# Editing a minibinder against a DUF4352 domain-containing protein

The target, a DUF4352 domain-containing protein from Arenimonas fontis: MARTRGFAVTGASYGYDTHPQTGQRRPYLDIEFRNESQLDIERLWVQVTLRSGGEPWLAQVFNFPVSGGLAAGAEGSARLTPQPGSDWDMKAPPEGQAVRAEVVPFALRTKSAETLLLEGALRPDLADKLPLE

The starting minibinder, 73 residues long: MRRRDFKLLPKSPEEQIPARKRLIELIAGVLPDEVLIVPYNRHRPGKPPRRIWMRFYRREDGFLVVRFSREPP

In silico complex, binder last:
Amino acid sequence: MARTRGFAVTGASYGYDTHPQTGQRRPYLDIEFRNESQLDIERLWVQVTLRSGGEPWLAQVFNFPVSGGLAAGAEGSARLTPQPGSDWDMKAPPEGQAVRAEVVPFALRTKSAETLLLEGALRPDLADKLPLE
Amino acid sequence: MRRRDFKLLPKSPEEQIPARKRLIELIAGVLPDEVLIVPYNRHRPGKPPRRIWMRFYRREDGFLVVRFSREPP
């Protein structure tokens, strides 16, 4: 049985931007990815683990539509920002410490409304996060 | 194509955790010529629980697919 490798996260960059209304510097995580399947993808689920100073700091699941869809073989990107009230929104990393992100894709939704579970979804620590409707 | 049924009927949000862990074990074992049917009690915050029917199967390309229905198959 071949194991599918139909989707890859190819980059993750953590940074800060200035909030247009408050002037506060707000973190973001830019991720880059490639659709290695033959399917048109409309939505992605990822688990993000943020590390500061080498130690796990925060972990959170994000799911988001891919703007305009992601055709077979195409590359794309998304900018993730803190959800209001989340730990990421409410906590600041120590200034001057690098934040590194591990991003694990674990599910996707196709243009035909199929939900596909990636190998990352077969982890017990994601059991309560599966996109079960 | 062979059908396999397995009910996962958690009665509370707390019971959803072990039910989903068991679900992971079941779906990891789905064979290429098999469809797994899982009646499941879904609990969402602020909403009454709902019975759904999940179908799990592998596409020819190897992807594990889940589909949902509010009606028994």

Let's begin with the site. The binder's fourth strand paired with a target strand, Leu64 and Val66 making backbone hydrogen bonds to the target's Leu117 and Thr115. The binder's first helix lay against the target's leucine-rich C-terminal stretch, and its Arg59 reached the target's Glu114.

Every structure and binding effect here was computed, not measured. Each step edited the incumbent, meaning the best binder so far. Residues numbered above 100 are the target's, and the rest are the binder's unless I say otherwise.

## 1. K21Q and R42V

Lys21, on the first helix, grazed Pro124 and Ala127, while Arg42, on the second strand, leaned on Glu133. For this pair, predicted binding was steady, so the incumbent stayed. Gln21 settled against Pro124 and Val42 made no lasting contact, suggesting that neither positive charge was essential.

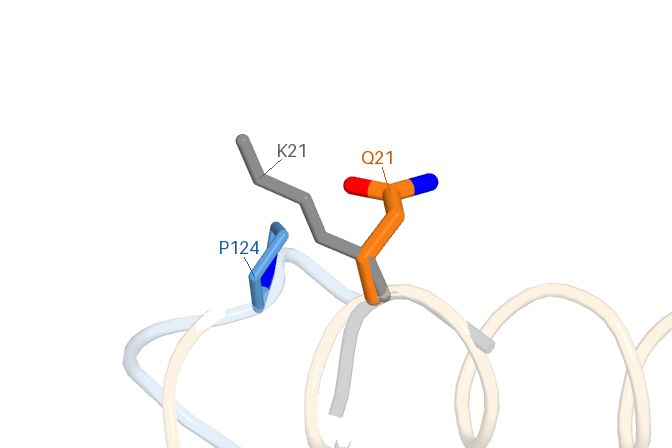
K21Q beside target Pro124, with the old binder laid onto the new pose, the old side chain gray, the new one orange and the target blue. Dashes in these pictures mark polar contacts in a single prediction; the text follows the consensus of the predictions, so the two can differ.

## 2. F63M and V66Q

Now the pairing strand. Phe63 nestled among the target's Gly6, Ser37, Leu39, Leu116 and Leu118, and Val66 touched Thr115 and Leu117. With these edits, the binder was predicted to hold more loosely. Met63 reached only the target's Arg5 and Leu116. Gln66 kept its backbone pairing and added a hydrogen bond to Pro131, but thinner nonpolar packing probably outweighed that.

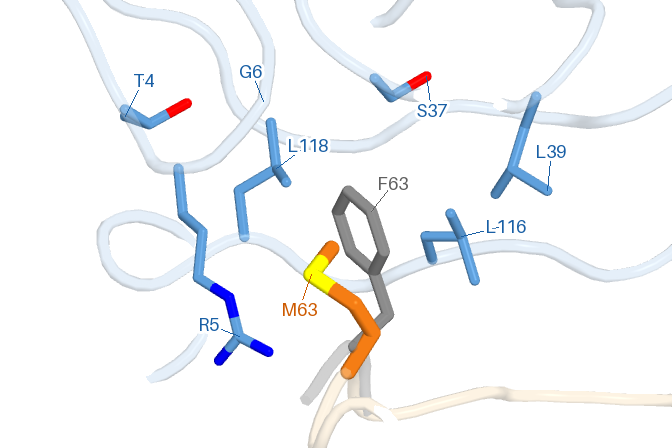
F63M among target Arg5, Ser37, Leu39, Leu116 and Leu118.

## 3. R42K and R59A

Arg42 rested on Glu133. Arg59, on the third strand, touched target Leu39 and formed a salt bridge with Glu114. The pair was a predicted loss for binding. Lys42 gained a salt bridge to Glu133, which apparently could not compensate for the short Ala59 losing both partners.

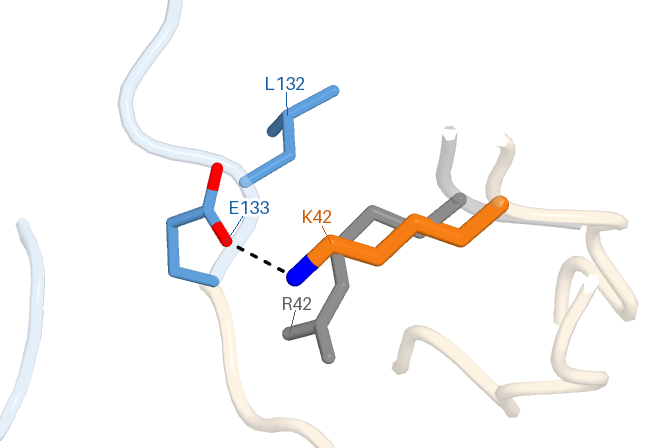
R42K near target Leu132 and Glu133.

## 4. I27L and R59M

Ile27, on the first helix, touched Leu122, and Arg59 held target Leu39 and Glu114. In the calculations, the edits appeared to compromise binding. Leu27 still met Leu122 and Met59 still met target Leu39, but the salt bridge was gone. That points to the charge at position 59, since methionine offers length without it.

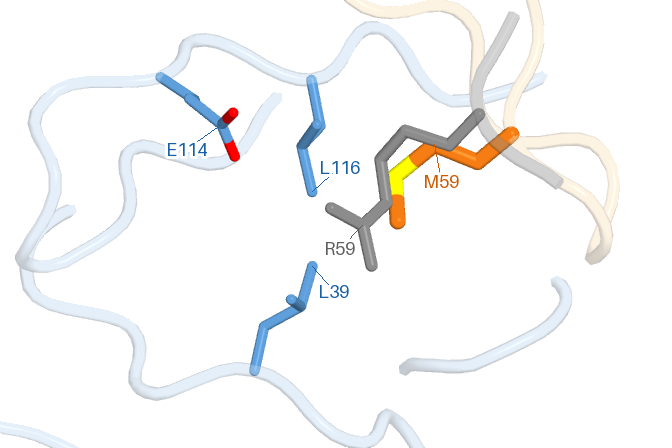
R59M with target Leu39, Glu114 and Leu116.

## 5. R20I and R59S

Arg20, on the first helix, lay across Ala127 and Leu132 and hydrogen-bonded to the backbone of Asp128; Arg59 bridged to Glu114. For these edits, computed binding was far lower. Ile20 merely brushed Pro124, Ser59 held nothing, and Met54 and Phe63 lost packing too. Removing two long side chains probably loosened separate parts of the interface at once.

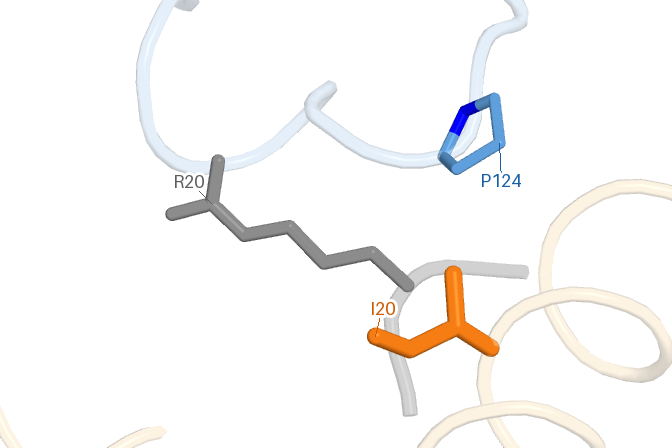
R20I near target Pro124, with the old binder laid onto the new pose.

## 6. I27S and R44V

Ile27 sat against Leu122, while Arg44, in a loop, just reached Glu133. This version was predicted to bind more tightly, and it became the incumbent. Neither new residue touched the target steadily. Elsewhere, Tyr57 gained a hydrogen bond to Glu114 and Phe68 reached Pro131, while Ile24 left Leu122. The benefit may have been indirect, and we cannot assign it to either edit.

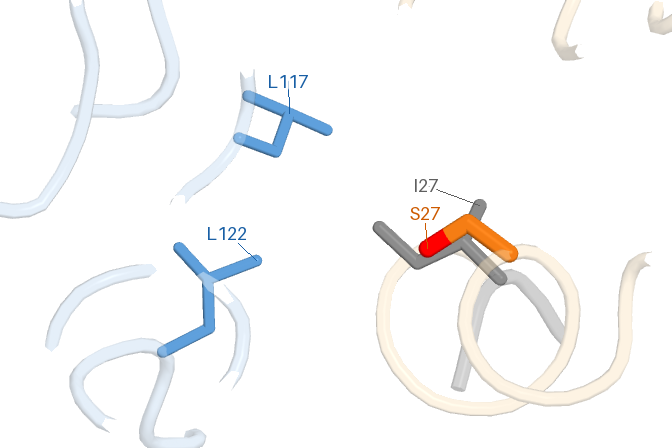
I27S with target Leu117 and Leu122.

## 7. S27V and F63Y

In the new incumbent, Ser27 had no stable partner, and Phe63 touched the target's Arg5, Ser37, Leu116 and Leu118. The edits were a loss for modelled binding. Val27 scarcely met Glu119, and Tyr63 traded the target's Arg5 and Ser37 for its Leu39. Perhaps the added hydroxyl reseated the ring, though the helix also lost contacts with Leu130 and Leu132.

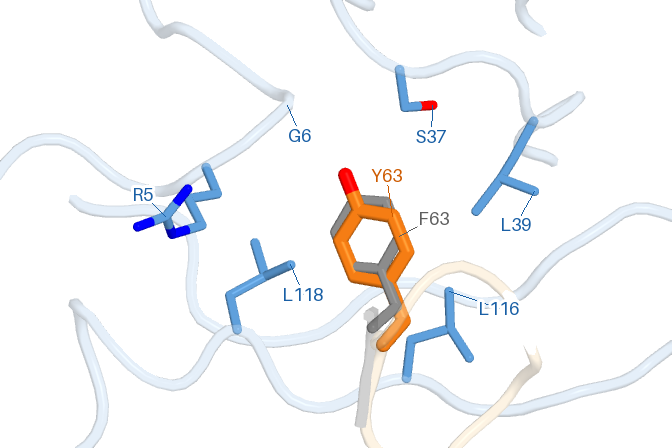
F63Y among target Arg5, Ser37, Leu39, Leu116 and Leu118.

## 8. R20Q and G62L

Arg20 covered Ala127 and Leu132, and Gly62, on the fourth strand, skimmed the target's Arg5 and Glu119. By prediction, the pair appeared to compromise binding severely. No reliable bound arrangement emerged, so there were no new contacts to read. Glutamine lacks arginine's charge and reach, and leucine may have strained a backbone suited to glycine, but both explanations are conjecture.

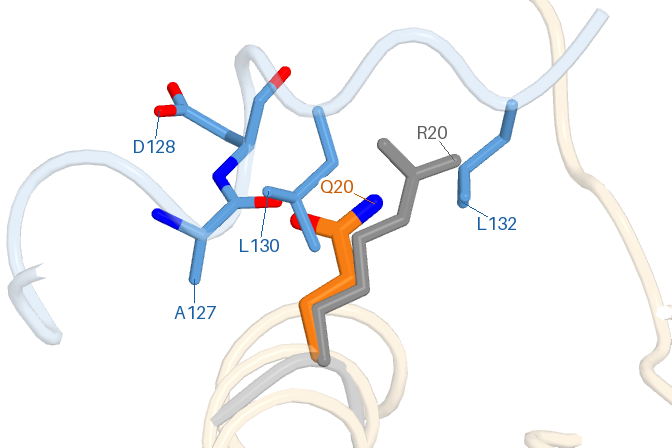
R20Q laid onto the earlier design's pose, near target Ala127, Asp128, Leu130 and Leu132.

## 9. R20I and Y40F

Arg20 touched Ala127 and shared Leu132 with Tyr40, on the second strand. For this combination, expected binding was much lower. Ile20 kept only Ala127, and Phe40 had no steady partner, so both positions let go of Leu132. Shortening Arg20 was again a plausible cause, although the missing tyrosine hydroxyl could also have mattered.

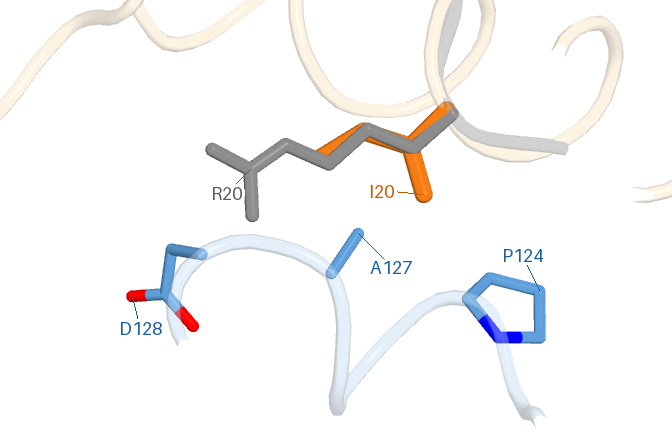
R20I with target Pro124, Ala127 and Asp128, the old binder laid onto the new pose.

## 10. F63H and F68Y

Phe63 sat among the target's Arg5, Ser37, Leu116 and Leu118. Farther along the strand, Phe68 covered Pro131, Leu132 and Glu133. This variant was predicted to bind much like the incumbent, which stayed. His63 retained the target's Arg5 and Leu116, and Tyr68 retained Leu132 and Glu133. These flat rings seemingly preserved enough packing, perhaps helped by Arg67 newly meeting Glu114.

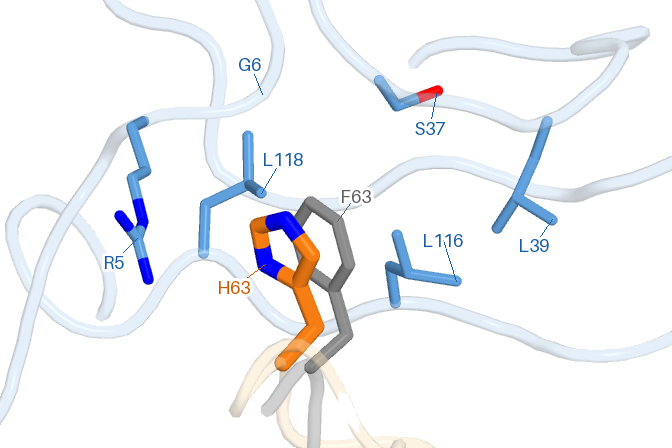
F63H among target Arg5, Ser37, Leu116 and Leu118.

## 11. F63N and L64E

Phe63 occupied that same patch, while Leu64 paired with Leu117 and touched both it and Glu119. The edits were a large predicted loss for binding. Asn63 touched the same residues as histidine had, but without a ring. Glu64 kept the backbone pairing, while the salt bridges from Arg58 to Glu119 and Arg42 to Glu133 disappeared. Repulsion between Glu64 and Glu119 may have contributed.

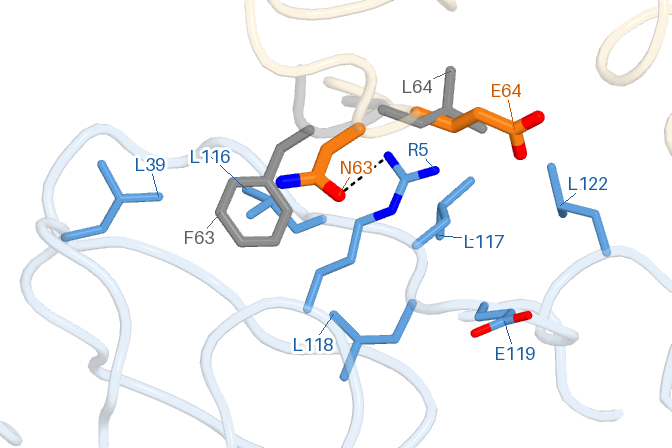
L64E and F63N with target Arg5, Leu116, Leu117 and Glu119.

## 12. I24V and R42L

Ile24, on the first helix, pressed against Ala127 and Leu130, and Arg42 bridged to Glu133. In the modelling, the edits appeared to boost binding, and both were carried forward. The binder shifted: Val24 met Pro124, Leu42 took up Leu130, Arg20 bridged to Asp128, and Leu23 and Ser27 engaged Leu122. A smaller helix residue and a nonpolar strand residue plausibly fitted this leucine-rich surface better together.

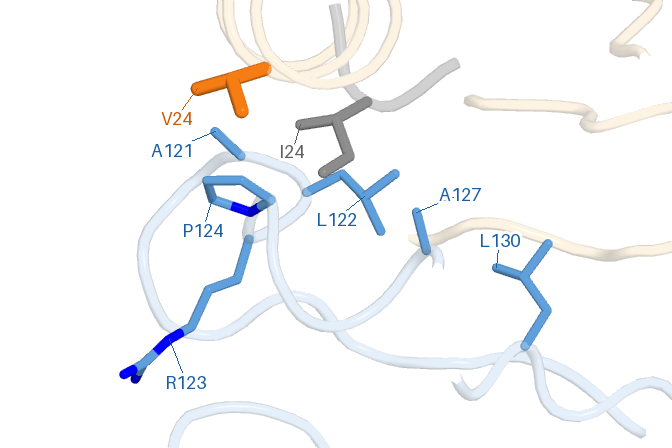
I24V with target Leu122, Pro124, Ala127 and Leu130.

## 13. V44R and F63Y

Val44 had no regular contact, and Phe63 now touched the target's Arg3, Arg5, Leu116 and Leu118. For this pair, predicted binding was far lower. Arg44 found no partner, Tyr63 left both target arginines, and the binder moved, breaking the hydrogen bond from Ser27 to Leu122. Taken with step 7, this cast suspicion on tyrosine, whose hydroxyl may fit poorly here.

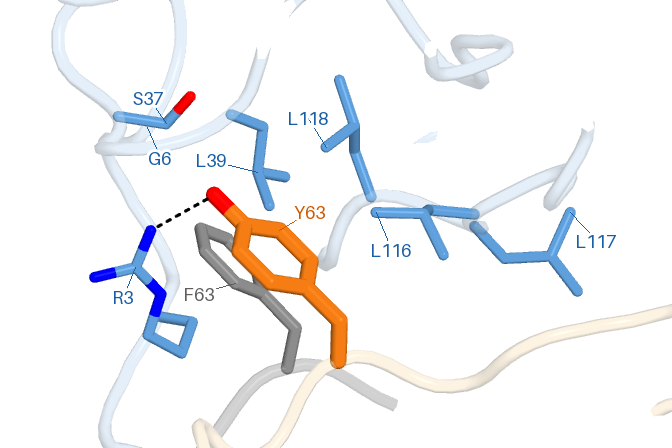
F63Y among target Arg3, Leu39, Leu116 and Leu118.

## 14. A28S and R59V

Ala28, on the first helix, lightly touched Gly120 and Ala121, while Arg59 held target Leu39 and Glu114. So edited, the binder was predicted to hold far more loosely. Ser28 reached Leu122 in a shifted pose, but Val59 lost both partners, and Arg20 lost its bridge to Asp128. The missing charge at position 59 was again the likeliest explanation.

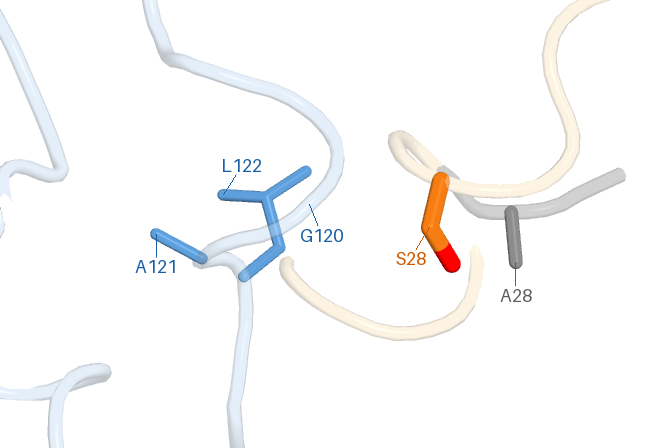
A28S beside target Gly120, Ala121 and Leu122.

## 15. V24I and L64K

Val24 rested on Pro124, and Leu64 on Leu117 and Gly120. The pair was a heavy loss for computed binding. Ile24 contacted Leu122, Ala127 and Leu130, but the binder shifted and the helix gave up its gains from step 12. Lys64 kept only the backbone pairing. Extra bulk at position 24, lost packing at 64, or both could have been responsible.

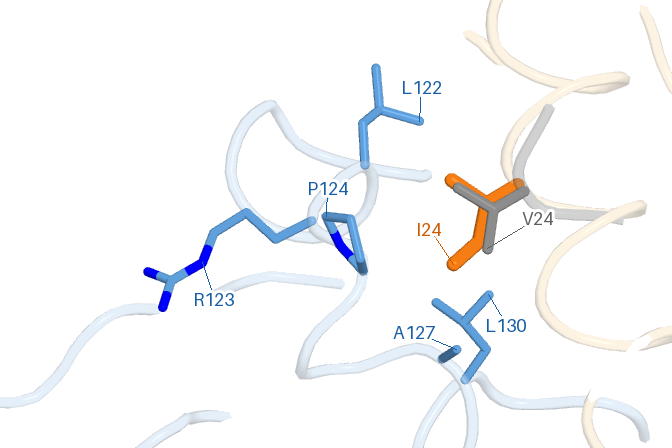
V24I with target Leu122, Pro124, Ala127 and Leu130, the old binder laid onto the new pose.

## 16. L23F and F68R

Leu23, on the first helix, touched Leu122, and Phe68 covered Leu130, Pro131 and Leu132. According to the predictions, these edits appeared to compromise binding badly. Phe23 moved to Arg123 and Pro124, and Arg68 made several hydrogen bonds and a salt bridge with Asp128. Why did those not help? Polar contacts must repay the cost of shedding water, and here they probably could not also offset the contacts that Ser27, Tyr57 and Arg59 lost as the binder moved.

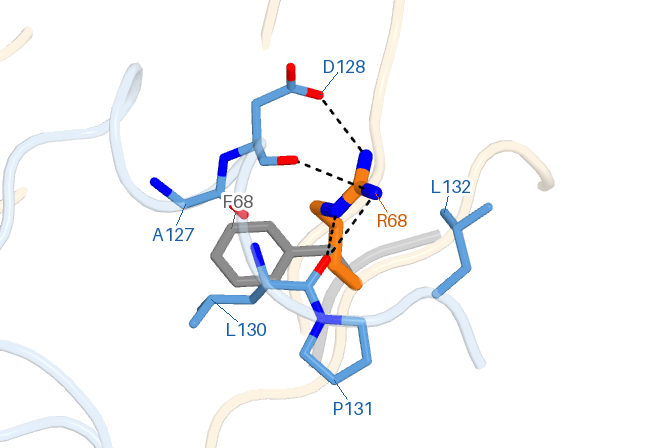
F68R with target Asp128, Leu130, Pro131 and Leu132, the old binder laid onto the new pose.

## 17. R20K and L64Y

Arg20 touched Pro124 and Ala127 and bridged to Asp128; Leu64 lay against Leu117 and Gly120. For these edits, modelled binding was far lower, and the binder could not be placed with confidence. Lysine keeps the charge but lacks arginine's broad hydrogen-bonding group, and tyrosine might have crowded the strand. Without contacts, neither idea could be checked.

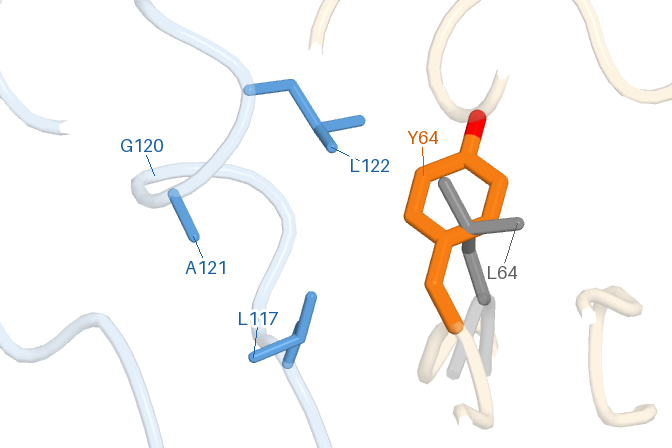
L64Y with target Leu117, Gly120, Ala121 and Leu122.

## 18. V44R and L64R

Val44 had no steady partner, and Leu64 again started against Leu117 and Gly120. This binder was predicted to hold more tightly, and it became the incumbent. Arg44 only grazed Glu133, while Arg64 kept the backbone pairing and lay against Leu122. As the pose shifted, Arg20 exchanged its salt bridge for packing on Leu132 and a hydrogen bond to the backbone of Leu130, and Lys21 met Ala127. Arg64 may have supplied packing that lysine had not, though neither edit was tested alone.

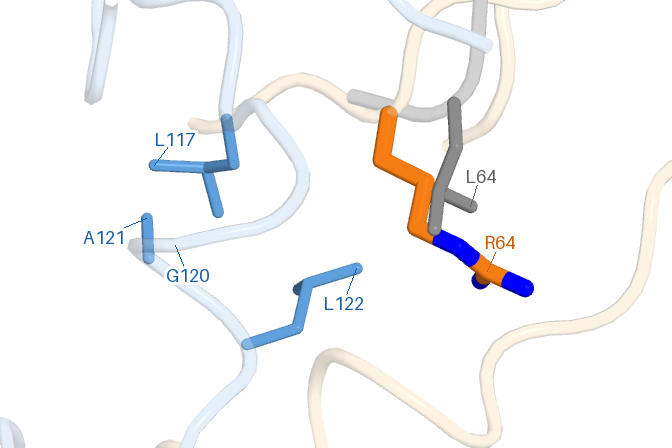
L64R with target Leu117, Gly120, Ala121 and Leu122.

## The final design

The best design overall came from step 18: MRRRDFKLLPKSPEEQIPARKRLVELSAGVLPDEVLIVPYNLHRPGKPPRRIWMRFYRREDGFRVVRFSREPP

It carried I24V, I27S, R42L and L64R, with position 44 back at arginine. Its predicted binding was far better than the starting design's, and its interface was modelled with confidence.

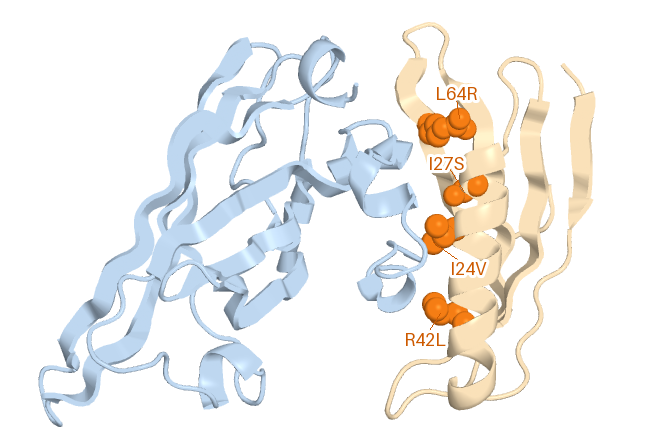
The whole final complex, with the target pale blue, the binder pale orange and the side chains that differ from the start as orange spheres.

## What this target wants

So what should we take away? The predictions favored a binder that paired with the target's Thr115 and Leu117 through positions 66 and 64, with aromatic rings on either side. Phe63 covered Leu116 and Leu118, and Phe68 covered Pro131 and Leu132. Histidine at 63 with tyrosine at 68 was tolerated.

They also favored two arginines: Arg59 for its salt bridge to Glu114, and Arg20 for its reach across Ala127 and Leu132. Every variant replacing either fared worse. Around the target's C-terminal leucines, the preferred combination was a compact Val24, a small Ser27 and a nonpolar Leu42. Position 64 accepted leucine or arginine, whereas designs with glutamate, lysine or tyrosine there fell far behind.

Because the edits came in pairs, these preferences remain inferences. With that caution, the predictions argued against tyrosine, methionine or asparagine at 63, against glutamine at 66 or arginine at 68, and against trading well-seated nonpolar packing for extra polar contacts.